# An antibody Fv against a DUF465 domain-containing protein

The starting design was an antibody Fv set against a helical surface of a DUF465 domain-containing protein from Acidobacteriota. Its structures and all effects on binding are a model's predictions, presumably reasonable guesses, and none was measured.

Target sequence: MDLVDVTQRLVGLRQEIRDLQDMNSQYQDRDSHSQTDKSSLEQRRLRLVQIKDELADMKRRQARHWKG

Starting design, numbered sequentially along each chain: VH: QVQLQQSGPEDVKPGASVKISCKASGYSSGYSSFAWNWVKQSPGKGLEWLAHIYFSGMTLYNPSLKSRATLTVDKSSSTVYLELRSLTSEDSSVYYCARQGPEYVAGALAYWGQGTTVTVSS VL: DIVMTQTPSSLPVSLGDQASISCRSSQSLTDSSGYNLLEWYLQKPGQSPKLLIYKASNRASGVPDRFSGSGSGTDFTLKISRVEAEDLGIYYCFQNMSSPRTFGAGTKLELK

Modelled complex:
């Protein structure tokens, strides 16, 4: 994955984070939640963890490239 | 340059389903993680955002679709699909796919397909 | 849903006129970083929409500098300093802040 690919990947991941956080905020603003709503919240939380892990991995690869 | 090519027009009866494709080609189509969007335009009406999908499979739908739509992505062919079910005459429209652009346009919809006309008539 | 209110619905002009289109949102479009997630699109007859402005005031690549966007929060304006024939069509504002994303109803820029 070259630098251009990483940069474009970061744009997509950042927008996905914003969307996930927006949906989680809308969930917290509702007075009651269906079982479907609760399941969707858990899926979004899992996706946020996946994104956090991918960003950490990109940062480690960038650090190795810089020091290498 | 990303180019979006949509599938051809659909003439269907009420109650049917359609599946519209949108294929990306060009430099970043195989490496892109940008969201793919679907936008509806009815005759004499404006634009309505329908849904978007990321390569992760994460999708957001306009509640106006009432769970009648499914977006999927085929990463190997850089093709996104919109399936609409239980069609009525209110679904007769042009459907556009649009993909967000690079970082310096902040993920705005920089690339648009040519549109797919869906006609639902009894 | 964030409601986007565009005015006017139709804007008759002569070539060379200045044109001004308003877009107001029912909620703030300012994100946590201070950016206004408001976009403008032009749809010419028989064509797909085309991005003109992103983040309220930034011109997309290839958009002439006679187009300018301004505003923040809930009130936004698109101005065309000298209307040319190629500018005729329907202009839409669009919020990219919250789901569902929403467009304004459109403003038709047309010759008198």
């Amino acid at each position: 994955m070259d630098l251009v690919d990483v940069t474009q990947r970061l744009v997509g991941l950042r927008q996905e984070i914003r969307d996930l956080q927006d949906m989680n905020s809308q969930y917290q603003d509702r007075d009651s939640h269906s079982q479907t709503d609760k399941s969707s919240l858990e899926q979004r939380r899992l996706r946020l963890v996946q994104i956090k892990d991918e960003l950490a991995d990109m940062k480690r690869r960038q650090a190795r490239h810089w020091k290498g | 340059q990303v180019q979006l090519q949509q599938s051809g027009p659909e003439d269907v009866k009420p109650g049917a389903s359609v599946k519209i494709s949108c294929k990306a080609s060009g430099y970043s189509s195989g490496y892109s993680s940008f969201a793919w969007n679907w936008v509806k335009q009815s005759p004499g009406k404006g634009l309505e955002w329908l849904a978007h999908i990321y390569f992760s499979g994460m999708t957001l739908y306009n509640p106006s679709l009432k769970s009648r739509a499914t977006l999927t992505v085929d990463k190997s062919s850089s093709t996104v699909y919109l399936e609409l079910r239980s069609l009525t005459s209110e679904d007769s429209s042009v459907y556009y796919c649009a993909r967000q652009g690079p970082e310096y346009v902040a993920g705005a919809l920089a690339y648009w397909g040519q549109g797919t006309t869906v006609t639902v008539s009894s | 849903d964030i409601v986007m209110t565009q005015t006017p619905s139709s804007l008759p002009v002569s070539l060379g006129d200045q044109a001004s289109i308003s877009c107001r949102s029912s909620q703030s479009l300012t994100d946590s970083s201070g950016y206004n997630l408001l976009e403008w699109y032009l749809q010419k007859p028989g064509q797909s929409p085309k991005l003109l402005i992103y983040k309220a005031s930034n011109r997309a690549s290839g958009v002439p500098d006679r187009f300018s966007g301004s505003g923040s929060g809930t009130d936004f304006t698109l101005k065309i300093s000298r209307v040319e024939a190629e500018d005729l069509g329907i202009y839409y504002c669009f919020q990219n802040m919250s789901s569902p994303r929403t467009f304004g109803a459109g403003t038709k820029l047309e010759l008198k």

Heavy-chain CDR-H1 lay along the target from V4 to V11. In CDR-H2, heavy-chain Y54 rested against target Q15, E16 and D19, with heavy-chain M58 and L60 beside target L20 and M23. Target D19 took hydrogen bonds from heavy-chain H52 and Y54 and formed a salt bridge with light-chain R101. Light-chain S98 and S99 reached the polar patch at target D22 and Q26.

A script chose the mutations. Each design was built on the best so far, called the reference, and compared with it.

## CDR-L3 and the middle of the helix

Owing to light-chain N96→H, the complex was predicted to weaken. The asparagine in CDR-L3 had only grazed target Q15 and R18, and the variant had no reliable pose. The larger ring may have fitted poorly there, but the contacts did not explain the loss. The starting design remained the reference.

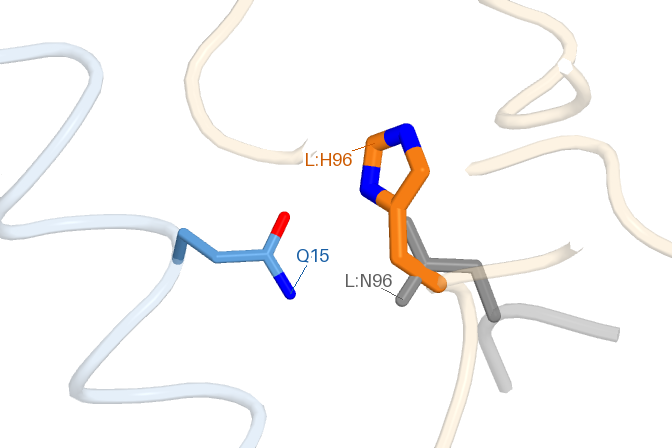
Light-chain N96→H near target Q15, with the old side chain in gray, the new one in orange and target residues in blue. Each close-up shows one of several predicted models, with close polar atoms joined by dashes; only those that persist from model to model count as bonds in the text.

With heavy-chain Y54→F + heavy-chain G107→S + light-chain S99→D, engagement with the target likely faded, and the model could not place the variant with confidence. Phenylalanine lacked the hydroxyl with which heavy-chain Y54 had hydrogen-bonded to target D19 and the nearby backbone. The aspartate introduced negative charge where light-chain S99 had met the acidic target D22, while heavy-chain G107 had merely brushed Q15. The effects could not be separated, and none of the mutations was kept.

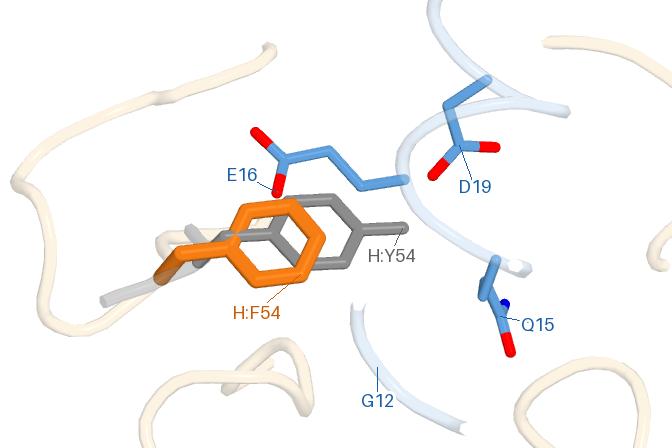
Heavy-chain Y54→F laid onto the earlier design's pose, with target G12, Q15, E16 and D19.

## CDR-H2 and its neighbors

Relative to the reference, heavy-chain L60→F + Q100→I made the predicted interaction much stronger. The leucine had touched target D19 and M23, and the phenylalanine covered L20 as well, while heavy-chain M58 moved from L20 toward R47. In CDR-H3, the isoleucine settled against target V11, which the glutamine had hardly reached. Both mutations brought nonpolar side chains to nonpolar surface, a plausible source of the gain, though neither was tested alone. This design became the reference.

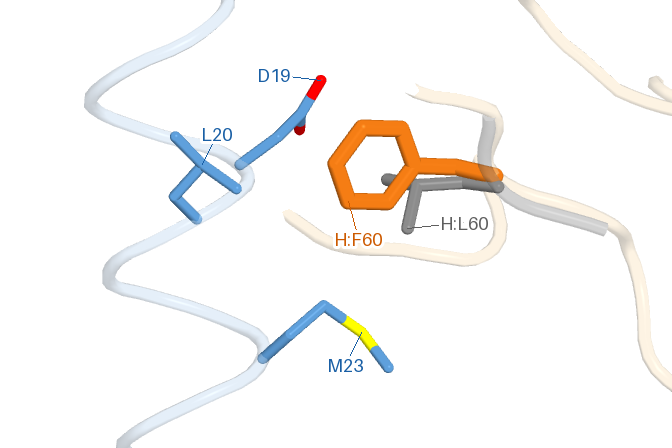
Heavy-chain L60→F with target D19, L20 and M23.

Heavy-chain Y54→T + light-chain S99→D was expected to weaken binding greatly. The Fv adopted a different pose, with the threonine against target S39 and Q43 and the aspartate hydrogen-bonded around target S34 to T36. Threonine was probably too short to replace the tyrosine across Q15, E16 and D19, but the aspartate may also have driven the move. Both were dropped.

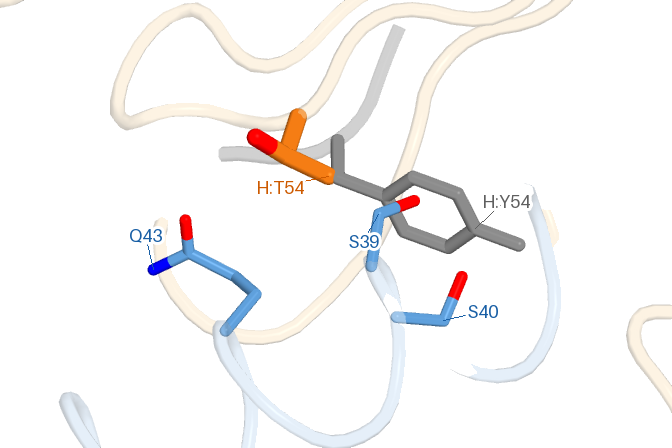
Heavy-chain Y54→T with target S39, S40 and Q43, the old binder laid onto the new pose.

Owing to heavy-chain S32→N + F60→L, the modelled complex weakened sharply. Position 32 stayed at the fringe of target R9. The restored leucine lost the ring's contact with target L20, although heavy-chain M58 returned there, and heavy-chain H52 lost its hydrogen bond to D19. This suggested that the aromatic ring mattered, without ruling out a cost from the asparagine. The reference kept its serine and phenylalanine.

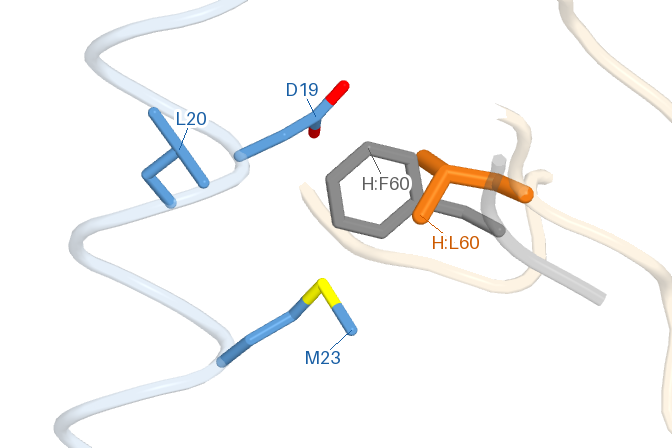
Heavy-chain F60→L with target D19, L20 and M23.

The heavy-chain S33→L + H52→D + G107→T variant's predicted engagement fell steeply, and its pose shifted. Leucine still touched target R9 but could not keep the serine's hydrogen bond. The aspartate replaced a hydrogen bond to target D19 with a close approach of like charges, and the threonine pressed against Q15. Repulsion at D19 was a plausible cause, though not an isolated one. The design was set aside.

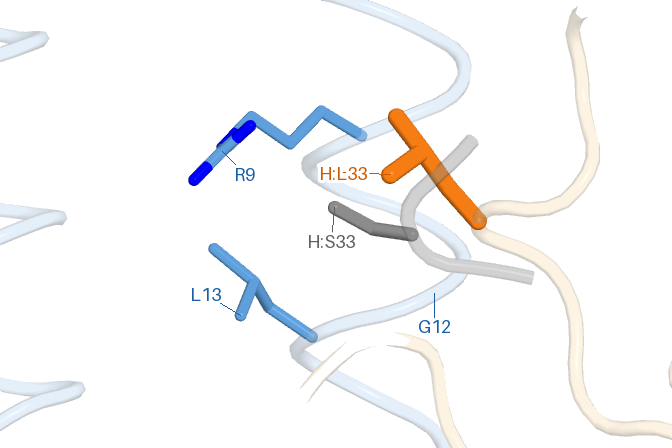
Heavy-chain S33→L with target R9, G12 and L13.

## The rim from Q8 to R47

Relative to the reference, heavy-chain S56→Q made the predicted interaction neither stronger nor weaker. Glutamine stayed against target R47 and gave up the serine's hydrogen bond to E16. That bond appeared dispensable, and a longer neutral side chain offered no clear benefit. The mutation was not adopted.

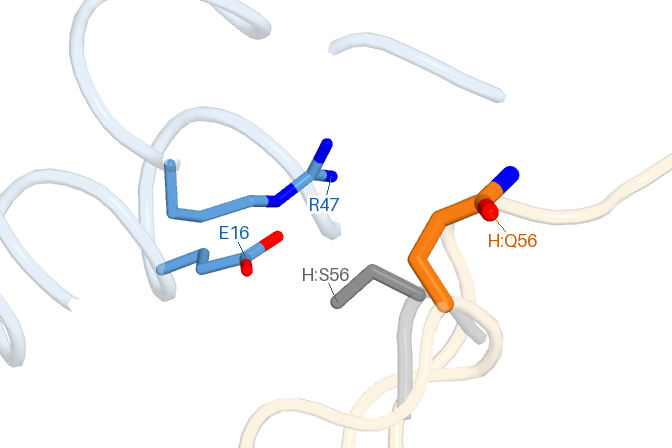
Heavy-chain S56→Q with target E16 and R47.

Heavy-chain F34→L was expected to leave binding about as it was. Both side chains lay against target Q8, so a smaller hydrophobic residue seemed sufficient at this CDR-H1 position in this reference. The phenylalanine was retained.

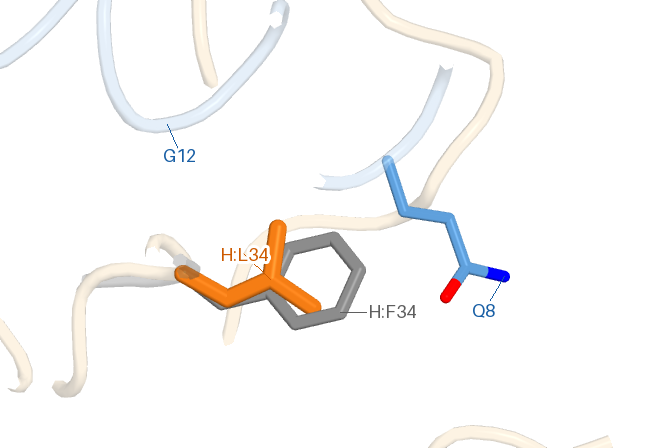
Heavy-chain F34→L with target Q8 and G12.

With heavy-chain P102→F, the modelled complex held much as before. The proline in CDR-H3 had skimmed target V11, whereas the ring leaned on Q8. Added contact with that polar side chain apparently brought little, and the proline stayed.

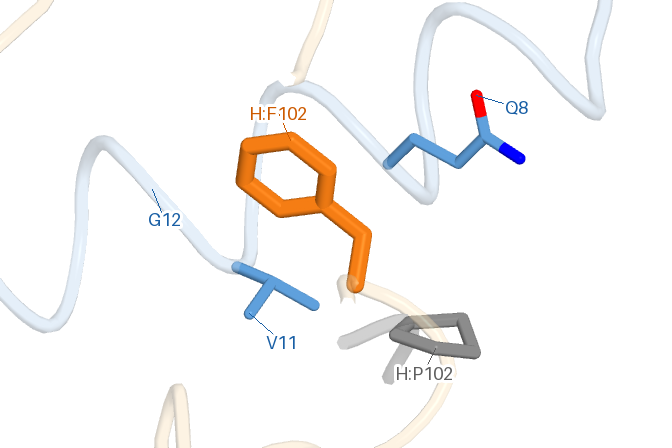
Heavy-chain P102→F with target Q8, V11 and G12.

The heavy-chain S56→E variant's engagement with the target likely intensified. Glutamate kept the contact with target R47 and formed salt bridges with both R9 and R47. It also lost the serine's hydrogen bond and sat close to the like-charged E16, while heavy-chain M58 shifted from E16 to L20. Since the similarly sized glutamine had made no difference, the negative charge probably supplied the gain. This design became the reference.

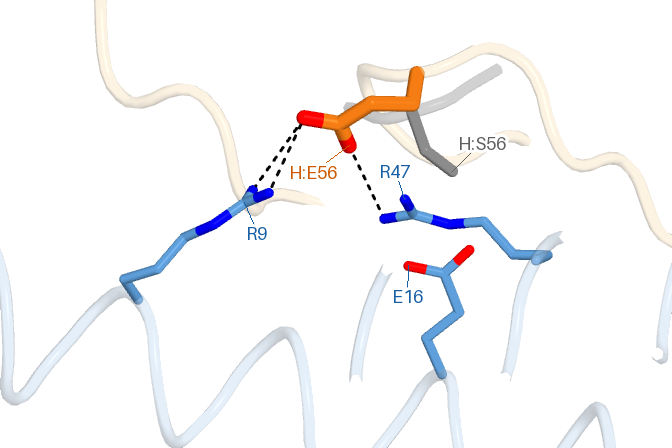
Heavy-chain S56→E with target R9, E16 and R47.

## Around Q15, R18 and D19

Relative to the reference, heavy-chain H52→R left the predicted interaction about equally strong. The hydrogen bond to target D19 became a salt bridge. Light-chain D31 also paired with target R18, and light-chain R101 no longer sat close to that arginine. These changes looked favorable but gave no clear advantage, perhaps because D19 already had a positive partner in light-chain R101. The reference was unchanged.

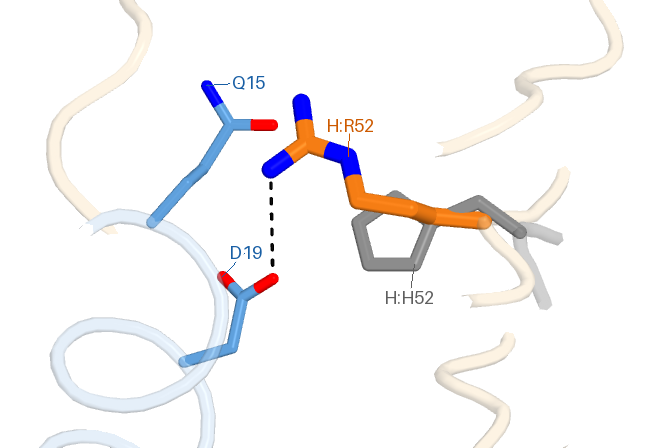
Heavy-chain H52→R with target Q15 and D19.

Heavy-chain Y31→N + heavy-chain H52→R + light-chain Y35→N was expected to improve binding. The arginine again paired with target D19. Heavy-chain position 31 gave up its contact with D5, and light-chain position 35 had no lasting contact before or after. Elsewhere, heavy-chain F34 gained contact with target V11 and Q15, the heavy-chain G101 backbone hydrogen-bonded to Q15, and light-chain L37 left R18.

Because the arginine alone had been neutral, the gain presumably needed at least one of the tyrosine replacements, perhaps by letting the loops sit closer to the helix. All three mutations entered the new reference.

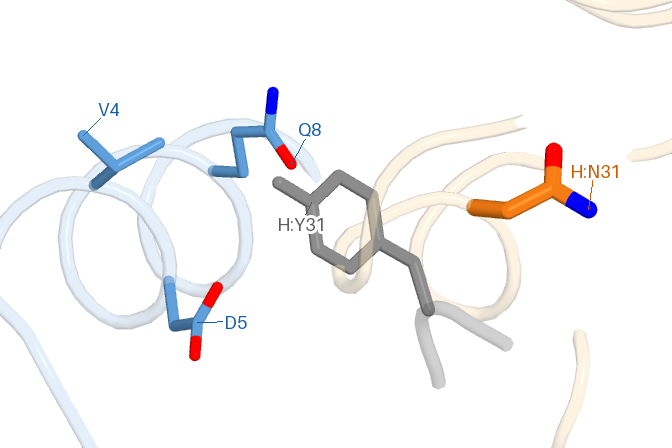
Heavy-chain Y31→N with target V4, D5 and Q8.

Owing to heavy-chain V105→Y + light-chain M97→Q, the complex was predicted to weaken. Both positions lost their hold on target R18: the valine had rested against it, and the methionine's backbone had hydrogen-bonded to it. The tyrosine found no stable partner, and the glutamine only brushed D22. Heavy-chain F34 also left G12 and Q15, and heavy-chain G101 lost its bond to Q15, suggesting a wider disturbance of the loops. Neither mutation was kept.

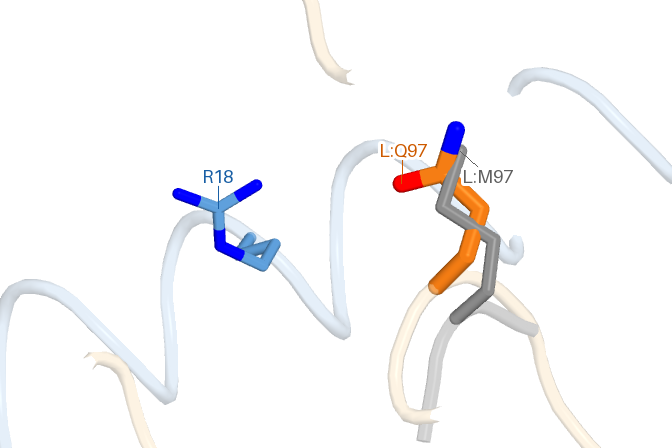
Light-chain M97→Q with target R18.

With heavy-chain F60→H + P102→H, engagement likely faded a great deal. The histidine at 60 touched target D19 but no longer L20 or M23, consistent with a smaller, polar ring suiting that hydrophobic patch poorly. The histidine at 102 hydrogen-bonded to target Q8, while heavy-chain F34 lost V11, G12 and Q15. Phenylalanine had been tolerated at 102 in an earlier reference, which pointed toward position 60 without settling the matter. The design was dropped.

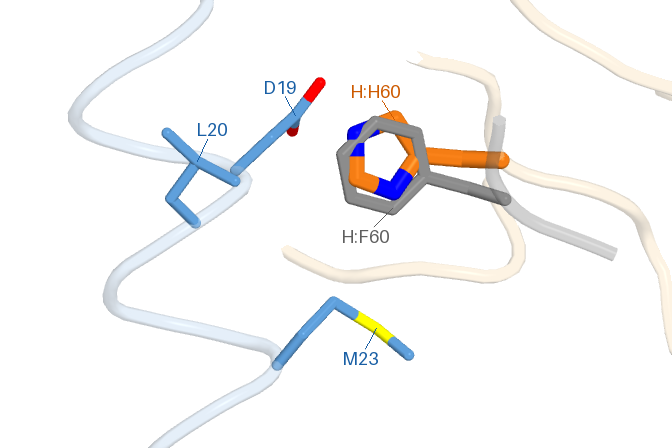
Heavy-chain F60→H with target D19, L20 and M23.

Relative to the reference, heavy-chain F34→Y + heavy-chain G107→R + light-chain R101→Y made the predicted interaction weaker. The tyrosine at 34 only grazed target Q8, where phenylalanine had spanned Q8 to Q15. The new arginine bonded to the Q15 backbone and paired with D19, but lay close to the positive R18. The light-chain tyrosine traded a salt bridge with D19 for a hydrogen bond, and heavy-chain E56 lost its salt bridge to R47. The new contacts apparently did not make up for the losses, and the reference stood.

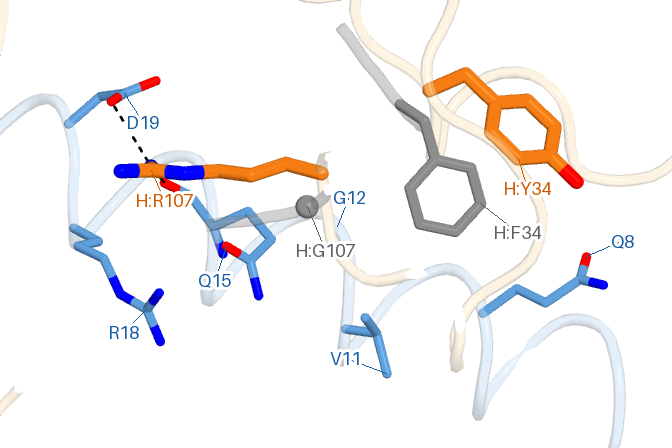
Heavy-chain F34→Y + G107→R with target Q8, V11, G12, Q15, R18 and D19.

Heavy-chain Y54→R was expected to weaken binding severely, and no dependable pose emerged. The tyrosine had lain across target Q15, E16 and D19, hydrogen-bonding to both the backbone and D19. Arginine might have seemed a match for these acidic neighbors, but its flexible chain probably could not replace a flat ring with a precisely placed hydroxyl. The tyrosine stayed.

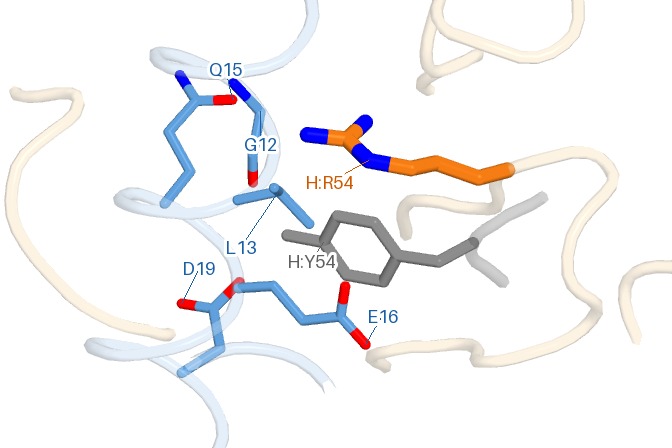
Heavy-chain Y54→R with target G12, L13, Q15, E16 and D19.

Owing to heavy-chain S33→E + R52→H, the modelled complex weakened. The glutamate did not pair with target R9, which the serine had touched, and only skimmed Q8. Histidine returned the salt bridge with D19 to a hydrogen bond. Heavy-chain E56 lost its pairing with R9, and heavy-chain Y54 and G101 each lost a hydrogen bond, although heavy-chain E103 reached T7 and V11. The earlier neutral exchange at 52 made the glutamate the likelier cause, but the background had since changed. Neither mutation was adopted.

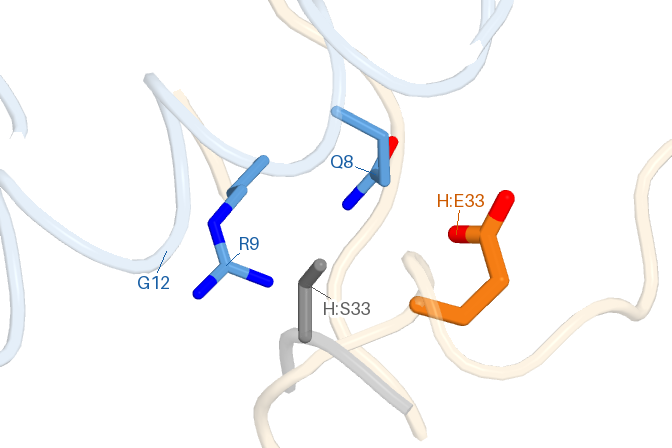
Heavy-chain S33→E with target Q8, R9 and G12.

The heavy-chain Y54→F + V105→I variant's engagement with the target likely faded. Phenylalanine still lay against target Q15, E16 and D19 but made none of the tyrosine's hydrogen bonds. Isoleucine failed to keep the valine's contact with R18, and heavy-chain F34 lost V11, G12 and Q15. The result fitted a role for the hydroxyl, though the isoleucine may have contributed. The reference was retained.

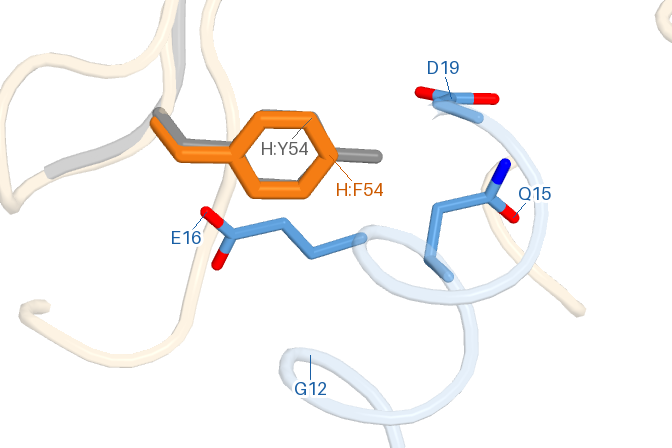
Heavy-chain Y54→F with target G12, Q15, E16 and D19.

## The whole interface

The best design carried heavy-chain Y31→N + H52→R + S56→E + L60→F + Q100→I and light-chain Y35→N. It was predicted to bind far better than the starting design, with a confidently modelled interface.

Final design: VH: QVQLQQSGPEDVKPGASVKISCKASGYSSGNSSFAWNWVKQSPGKGLEWLARIYFEGMTFYNPSLKSRATLTVDKSSSTVYLELRSLTSEDSSVYYCARIGPEYVAGALAYWGQGTTVTVSS VL: DIVMTQTPSSLPVSLGDQASISCRSSQSLTDSSGNNLLEWYLQKPGQSPKLLIYKASNRASGVPDRFSGSGSGTDFTLKISRVEAEDLGIYYCFQNMSSPRTFGAGTKLELK

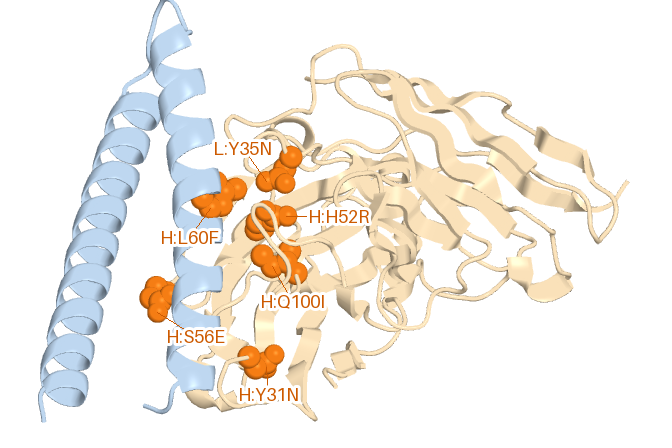
The final complex, with the target in pale blue, the binder in pale orange and side chains that differ from the start as orange spheres.

The predictions favored a binder centered on target Q15, E16 and D19, with tyrosine at heavy-chain 54 supplying both a ring and a hydroxyl. They also favored phenylalanine at heavy-chain 60 over target L20 and M23, a contact that arrived together with isoleucine at heavy-chain 100. The clearest gain from a single mutation came from glutamate at heavy-chain 56, between target R9 and R47.

Target D19 suited hydrogen-bond donors or positive partners: histidine or arginine at heavy-chain 52, and arginine at light-chain 101. A hydrophobic side chain at heavy-chain 34 covered the stretch from Q8 to Q15, valine at heavy-chain 105 met R18, and light-chain S98 and S99 held D22 and Q26.

The predictions argued most directly against arginine at heavy-chain 54 and histidine at light-chain 96. On evidence from combined mutations only, they also disfavored other replacements of heavy-chain Y54, acidic residues facing target D19 or D22, smaller or polar residues at heavy-chain 60, and larger side chains at heavy-chain 33, 105 and 107.